# Side-chain changes in a minibinder against a DUF5648 protein

A tyrosine on one of the target's strands lies beneath two leucines of the binder's helix, forming a nonpolar patch with charged and polar residues around it. The target is a DUF5648 domain-containing protein from Catellatospora chokoriensis, possibly a single domain of the full protein, and the binder has 72 residues. All structures and binding outcomes described here are computed, and none is measured.

Target sequence: MPSSGYPVQSRISSAQTGAPQTPSGSTTALLRMYNPVSRDHLYTTSAAERDNAVADFGYVDEGVACQVFATASTGTIPLLRVYKPATGDHFYTTAAAERDNAVATHGYVEEGVACHVYPNK

Starting binder sequence: MLRIRIVLRRLPDGDIEATVTATKDGEPPFTVTETFSANPDGRYNLAEILMMQPALDHFPEEPEDVVVEIVR

Co-folded model of the target and the binder:
Amino acid sequence: MPSSGYPVQSRISSAQTGAPQTPSGSTTALLRMYNPVSRDHLYTTSAAERDNAVADFGYVDEGVACQVFATASTGTIPLLRVYKPATGDHFYTTAAAERDNAVATHGYVEEGVACHVYPNK
Amino acid sequence: MLRIRIVLRRLPDGDIEATVTATKDGEPPFTVTETFSANPDGRYNLAEILMMQPALDHFPEEPEDVVVEIVR
């Protein structure tokens, strides 16, 4: 969907990622599904949402993408989800400004917090 | 000492291939590759965030360094 051929970028970060010295709380599976028609990846910690997407919306279950946090845990930040009905596309960001811009100018609808993750700064 | 390197490649179909390598002294390196849809603005935010998660699950400690490289 995004255009191909945008400039190659290099980014190097020496900052810590925000990961604690010992993970606290329990993690949960972040489930991944793929719709081959819209070419959309859907991520959720909800097995009910995964089952519904597979049963009714043409998604194929792709299993567990990784372990994340369902609620705020020490050192984690929310991963925000937005959805564009016109294209069937989900977009994820930890930056509230990106979420707000997608909603205001690109036809996305806010879908709240998908999960909590360690930041990648 | 734990180091994490994430390499992002744009594929011909527009998707993003992300490979994380976590390297810890005295341990075999840990490597995972996944494919992601590109963000609308061509940004790699989701891939960077999600590739950190398995690396930190595997070596649950504060990394000395995190490097993200974007290649074509």
């Amino acid at each position: 969907m995004p255009s191909s051929g945008y400039p190659v970028q290099s980014r190097i970060s020496s900052a810590q990622t925000g990961a604690p010295q010992t993970p606290s709380g329990s993690t949960t599976a972040l489930l991944r599904m793929y719709n081959p028609v819209s070419r959309d990846h859907l991520y959720t910690t909800s097995a009910a949402e995964r089952d519904n997407a597979v049963a009714d919306f043409g998604y194929v279950d792709e299993g567990v993408a990784c372990q994340v946090f369902a609620t705020a845990s020490t050192g984690t930040i929310p991963l925000l989800r937005v959805y564009k009905p016109a294209t069937g596309d989900h977009f994820y960001t930890t930056a509230a400004a990106e979420r707000d811009n997608a909603v205001a100018t690109h036809g996305y609808v806010e879908e709240g917090v998908a999960c909590h993750v360690y930041p990648n700064k | 000492m734990l180091r994490i390197r994430i390499v992002l490649r744009r594929l011909p179909d527009g998707d993003i291939e992300a490979t994380v390598t976590a390297t810890k002294d005295g341990e075999p390196p840990f490597t995972v590759t996944e494919t992601f849809s590109a963000n609308p603005d061509g940004r790699y935010n989701l891939a960077e965030i999600l590739m950190m998660q398995p690396a930190l699950d595997h070596f649950p400690e504060e990394p000395e360094d995190v490097v993200v490289e974007i290649v074509r």

The tyrosine is target Y43, and the leucines are binder L46 and L50. Along the same helix, binder I49 rests on target T94 and V117, while Q53 hydrogen-bonds to the backbone of target Y118. Binder D15, E34 and R43 form salt bridges with target R39, R32 and E98, respectively. Each step alters the working design, meaning the best design so far, and is compared with it. Changes always refer to binder residues.

## 1. I49Q and L50W

With I49Q and L50W, the binder is predicted to hold the target more loosely, and neither is kept. In the working design, these helix residues cover target T94 and V117, and L30 and Y43, respectively. The variant cannot be placed reliably, so its contacts are unknown. Glutamine's polarity or tryptophan's bulk could each disturb this snug packing.

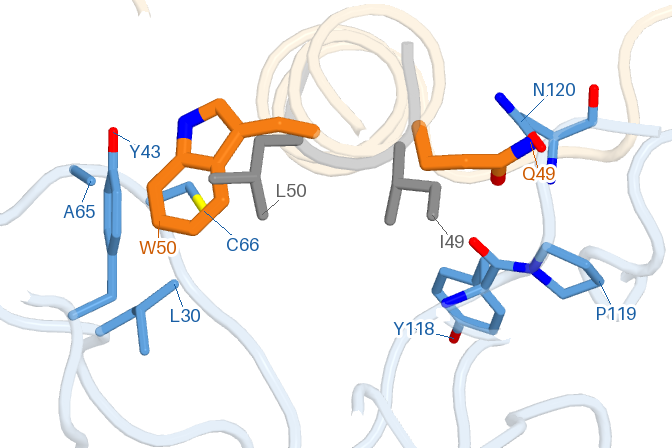
I49Q and L50W overlaid on the earlier pose near target L30, Y43 and P119, with old side chains gray, new ones orange and target residues blue. The close-ups each come from a single predicted structure, whose polar contacts are dashed; some don't hold up in repeat predictions, and the text doesn't count them.

## 2. G42D

Following G42D, the complex shows improved predicted binding, and the variant becomes the working design. Neither glycine nor aspartate at this loop position holds a steady target contact. The binder shifts, however: its F36 settles on target Y43, its S37 bonds further with target H41, and its N39 leaves target F91. The benefit appears indirect, perhaps because aspartate restricts the loop just before the helix.

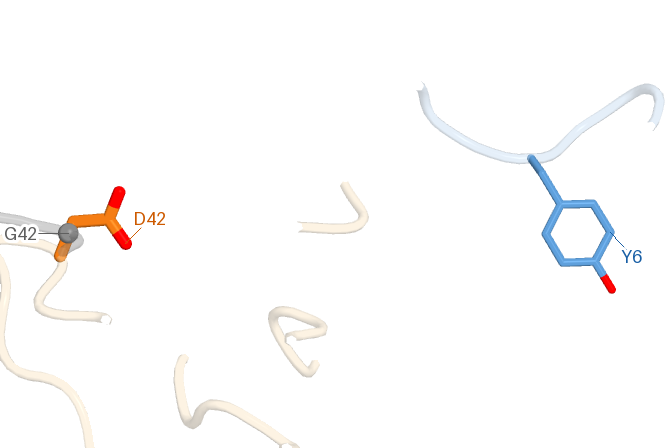
G42D, shown with target Y6.

## 3. E34I and P60I

Set against the working design, the E34I and P60I variant is far inferior in predicted binding and is discarded. E34, on the binder's third strand, pairs with target R32, while loop residue P60 lies against target P23. No dependable pose emerges for the variant. Isoleucine removes a polar group at one site and proline's backbone restraint at the other, and either could matter.

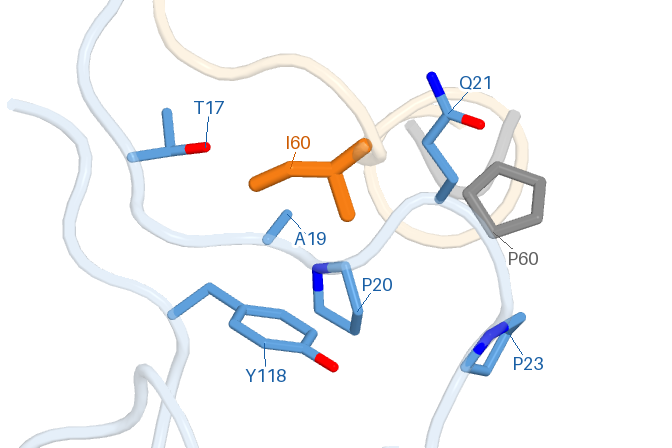
P60I overlaid on the earlier pose beside target P20, Q21 and P23.

## 4. E48A and I49E

Modelled binding moves sharply downward after E48A and I49E, and the pair is dropped. On the working helix, E48 forms a salt bridge with target R11 and a hydrogen bond with N120, while I49 nestles among target T94, V117, P119 and N120. The new arrangement is uncertain, but alanine cannot make those polar bonds, and glutamate would probably bring a charge into largely nonpolar surroundings.

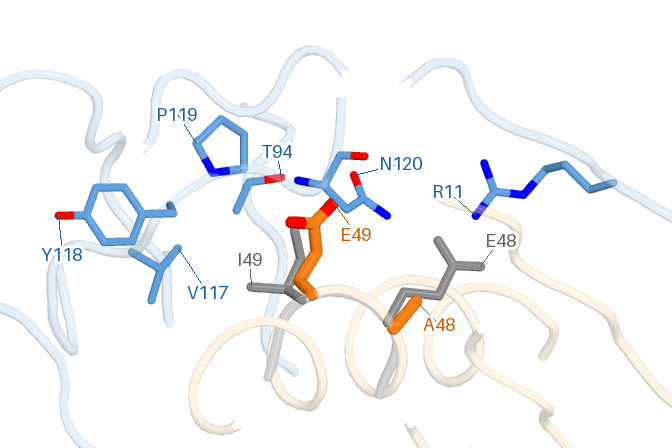
E48A and I49E overlaid on the earlier pose near target R11, V117 and N120.

## 5. L46I and E61Y

For L46I with E61Y, the computed verdict is a loss, leaving the working design as it is. Helix residue L46 fits against target Y43, L79 and Y92, whereas loop residue E61 only grazes target P20 and Q21. The variant has no trustworthy pose. Isoleucine branches closer to the backbone than leucine and may fit poorly, although the added tyrosine could also be responsible.

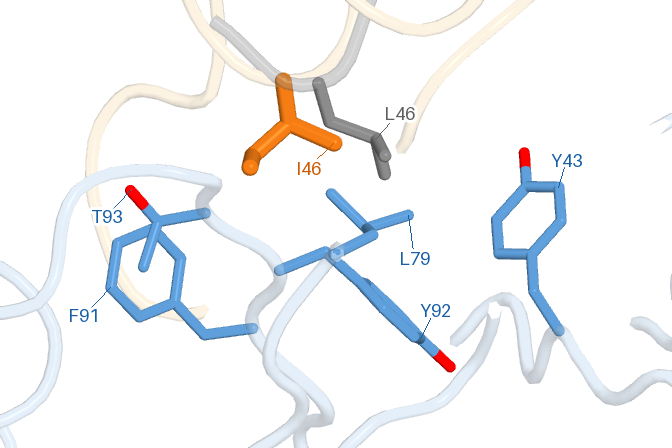
L46I overlaid on the earlier pose among target Y43, L79 and Y92.

## 6. E34Y and E64T

Together, E34Y and E64T are predicted to weaken binding greatly, and both are rejected. Tyrosine replaces the partner of target R32, and threonine replaces a loop residue that just brushes target A15. The model cannot settle on a placement. Position 34 may dislike a bulky or largely nonpolar side chain, but both here and in step 3 a second change clouds that inference.

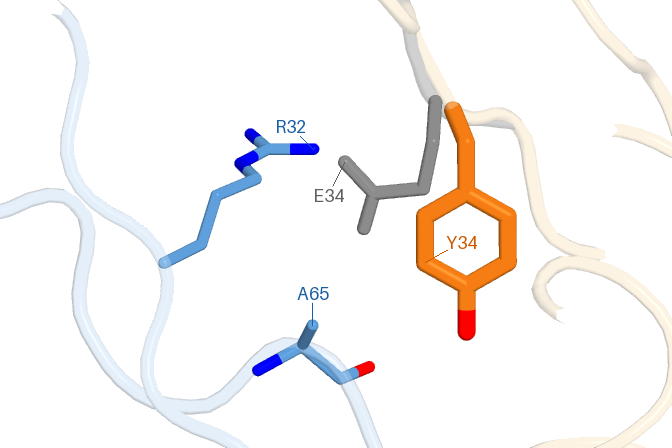
E34Y overlaid on the earlier pose beside target R32 and A65.

## 7. V32A

With V32A, the binder is expected to bind about as well as the working design, which is retained. This strand position has no persistent target contact as either valine or alanine. Elsewhere, binder L56 gains packing on target P20, while binder S37 and E62 lose hydrogen bonds to the backbones of target H41 and T17. These differences appear to be minor or to cancel.

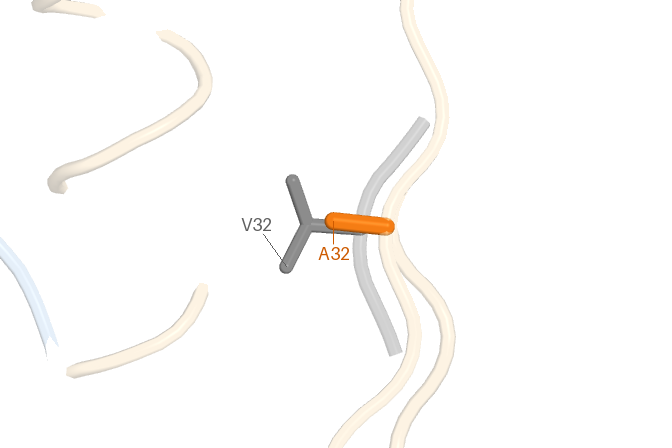
V32A, with no target residue near enough to be drawn.

## 8. I49L and E61K

Following I49L and E61K, predicted binding is essentially unchanged, and neither is adopted. Leucine preserves the packing on target T94, V117, P119 and N120 and also reaches L79, suggesting that this hollow accepts either aliphatic shape. Lysine gives up E61's faint contact with target P20 and Q21. The binder shifts, and its E62 loses the bond to the backbone of target T17.

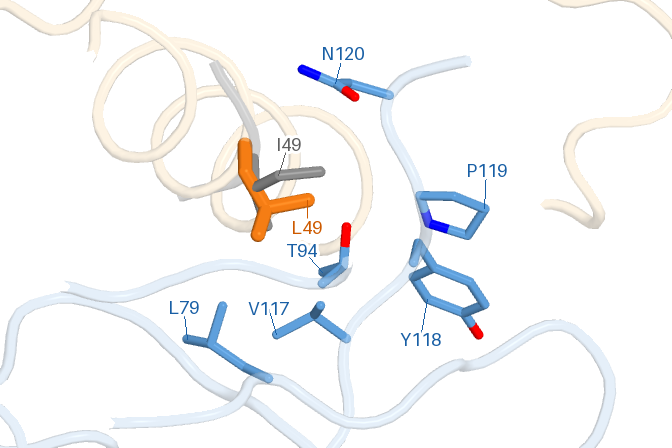
I49L among target L79, T94, V117 and P119.

## 9. L50V and E62G

The L50V and E62G variant proves inferior to the working design in modelled binding and is set aside. L50 covers target L30 and Y43, and loop residue E62 bonds to the backbones of target T17 and G18. The variant's contacts cannot be assigned reliably. Valine may be too short where tryptophan may have been too large, though glycine could also loosen the loop.

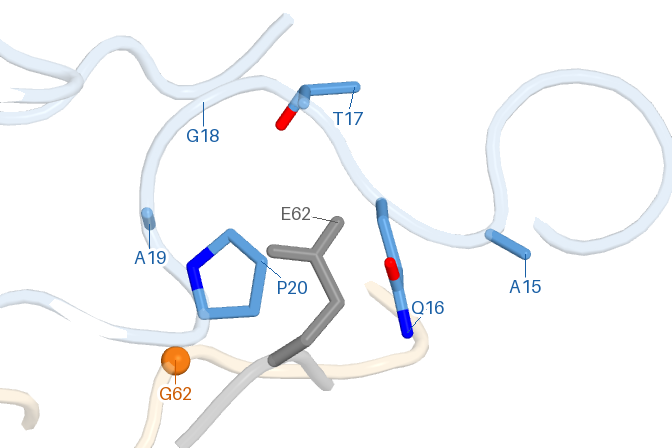
E62G near target T17, G18 and A19.

## 10. I49D and E62A

After I49D and E62A, predicted binding moves downward, so the working design stands. Aspartate replaces the isoleucine against target V117 and P119, and alanine removes the side chain bonded to target T17 and G18. No firm pose results. Since the T17 bond disappears without penalty in steps 7 and 8, a charge at position 49 seems the likelier difficulty.

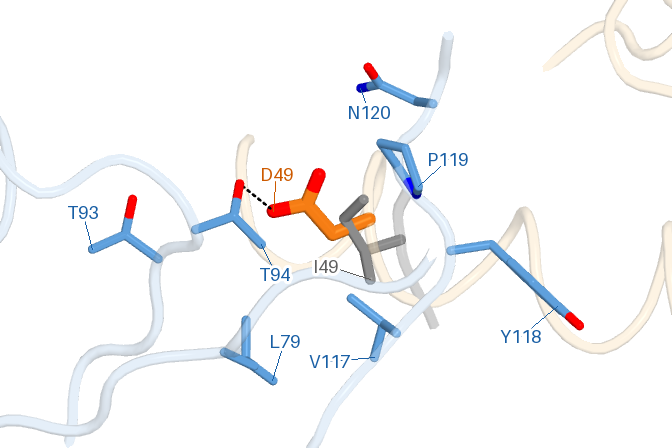
I49D overlaid on the earlier pose near target T94, V117 and P119.

## 11. E34Q

The computed verdict on E34Q is a gain, and it joins the working design. The salt bridge with target R32 gives way to a hydrogen bond with the backbone of target A65. Binder L50 adds packing on target C66, while binder F36 leaves Y43 and S37 loses bonds to R39 and H41. Glutamine keeps glutamate's size and polarity but can also donate hydrogen bonds, which may explain why it succeeds where the isoleucine and tyrosine variants do not.

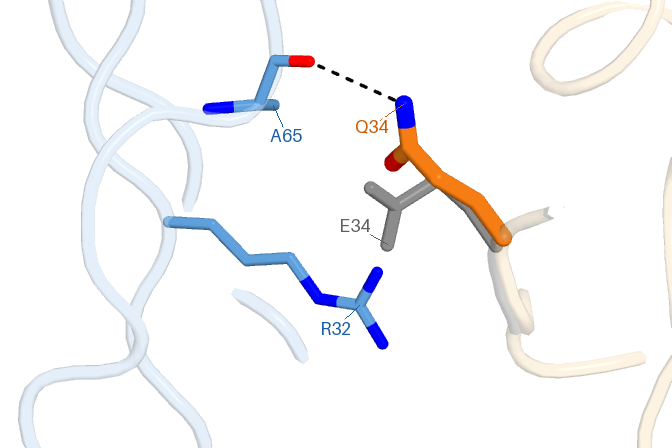
E34Q beside target R32 and A65.

## 12. N45E, M52L and E62P

The combination of N45E, M52L and E62P is predicted to strengthen binding, and all three are carried forward. On the helix, N45 has only slight contact with target E98, and glutamate now places a like charge nearby. L52 rests on target N120, as methionine does. Proline abandons E62's by now faint contacts with target residues 15 to 19. The pose moves, and binder I49 leaves target T94. These contacts do not explain the improvement.

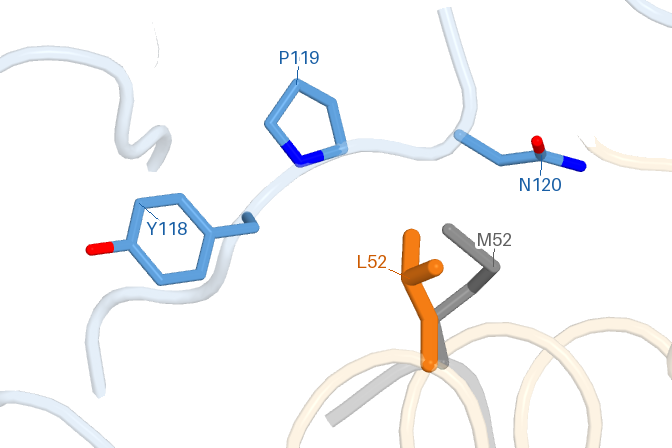
M52L near target Y118, P119 and N120.

## 13. F36Y and V67A

With F36Y and V67A, the binder is predicted to bind more loosely, and neither is retained. Strand residue F36 skims target R32, H41 and Y43, whereas tyrosine skims only R32 and Y43. Position 67, on the fourth strand, has no lasting target contact in either form. The binder repositions and loses the salt bridge from its R43 to target E98, but the cause of the decline remains unclear.

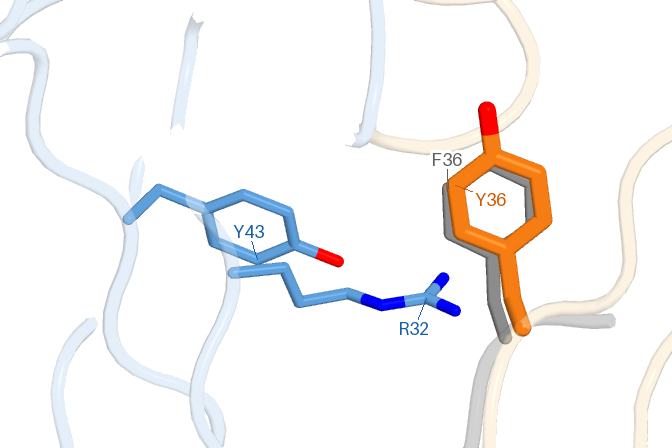
F36Y beside target R32 and Y43.

## 14. I49H and E69H

Following I49H and E69H, the complex shows severely impaired predicted binding, and the variant is discarded. I49 lies against target V117, while strand residue E69 has no stable target contact. The variant yields no credible pose. Histidine is the fourth polar replacement at position 49 to accompany a loss, which suggests a need for an aliphatic side chain, although none is tested alone.

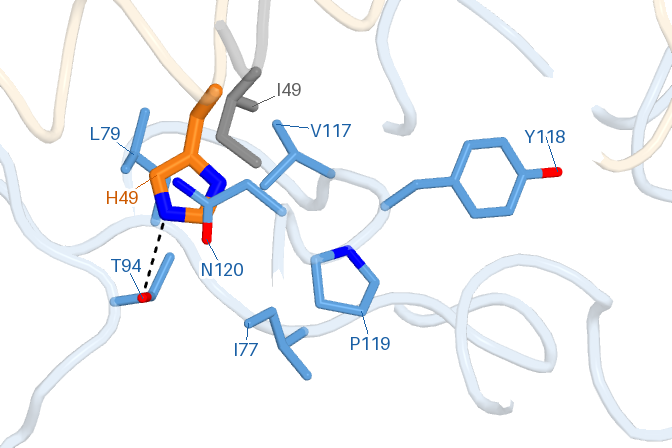
I49H overlaid on the earlier pose near target L79, V117 and P119.

## 15. E45Q, D57E and I70W

The variant with E45Q, D57E and I70W is practically indistinguishable from the working design in predicted binding and is not adopted. Glutamine removes the like charge near target E98, lightly touching it and T93. Glutamate, longer than the aspartate at helix position 57, reaches target Q67, while strand position 70 stays out of steady contact. In the shifted pose, binder S37 and I49 gain packing on target H41 and T94, but binder R43 loses its bridge to E98. Gains and losses may offset each other.

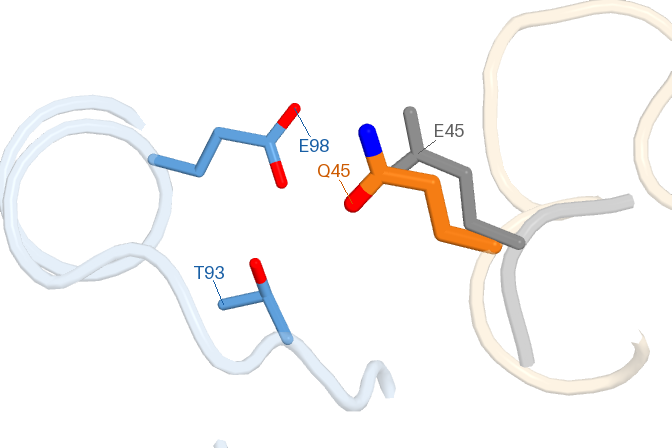
E45Q beside target T93 and E98.

## 16. P54K and D57N

Modelled binding moves upward after P54K and D57N, and both enter the working design. P54 scarcely meets target C66, whereas lysine hydrogen-bonds to the backbone of A65. Asparagine rests on target Q67 and bonds to its backbone, where aspartate has no steady contact. As the pose adjusts, binder Q34 trades its A65 bond for contact with target R32, binder E45 and I49 pack on T94, and binder L50 leaves C66. The new donors plausibly suit this strand's exposed backbone, and removing proline may also regularize the helix.

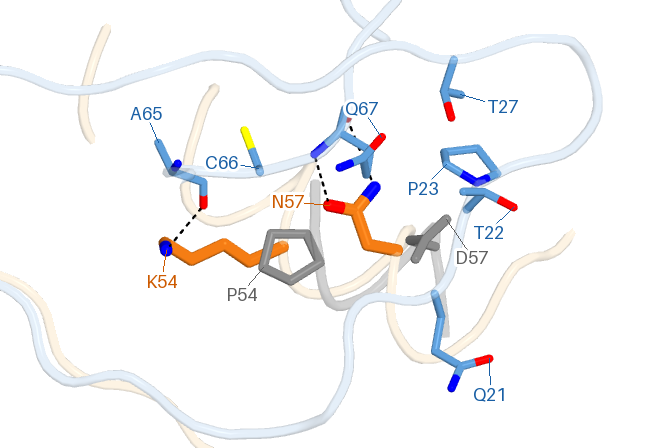
P54K and D57N beside target A65, C66 and Q67.

## 17. P40Q and R72Q

For P40Q with R72Q, the computed verdict is a gain, and both are kept. In the loop before the helix, glutamine lies against target F91, where proline by this stage has no steady contact. The terminal residue has none as arginine or glutamine. The pose shifts, and binder Q34 loses a hydrogen bond to target R32. The added packing may help, but the two changes cannot be separated.

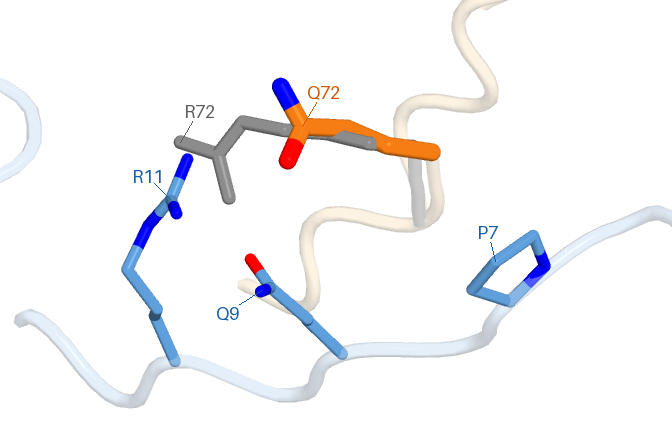
R72Q near target P7, Q9 and R11, with the old binder overlaid on the new pose.

## What the target wants from a binder

The best design overall comes from step 17 and carries E34Q, P40Q, G42D, N45E, M52L, P54K, D57N, E62P and R72Q. Its interface is modelled with confidence, and its predicted binding is far better than that of the starting design.

Final binder sequence: MLRIRIVLRRLPDGDIEATVTATKDGEPPFTVTQTFSANQDDRYELAEILMLQKALNHFPEPPEDVVVEIVQ

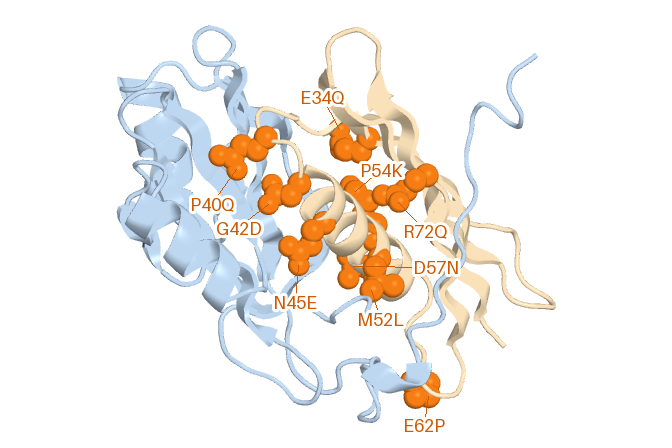
The final complex, with the target pale blue, the binder pale orange and side chains that differ from the start as orange spheres.

The predictions favor a helix with a closely fitted aliphatic face: leucine at binder position 46 against target Y43, L79 and Y92, leucine at 50 against L30 and Y43, and isoleucine or leucine at 49 against V117. Binder L52 and L56 extend this face to target N120 and Y118.

Around that core, the favored design uses polar side chains. Binder Q53, K54 and N57 bond to the backbones of target Y118, A65 and Q67. Binder E48 pairs with target R11, and E45 bonds to T93 and T94 despite the nearby charge of E98. Binder S37 bonds to target H41, and Q40 covers F91. Only two gains come from single changes: glutamine in place of glutamate at 34, beside target R32, and aspartate at 42, which seems to act indirectly.

The predictions argue against polar or charged residues at 49, changes of size or branching at 46 and 50, and isoleucine or tyrosine at 34. Each of these cautions rests on paired changes, so the patterns are stronger evidence than any one substitution.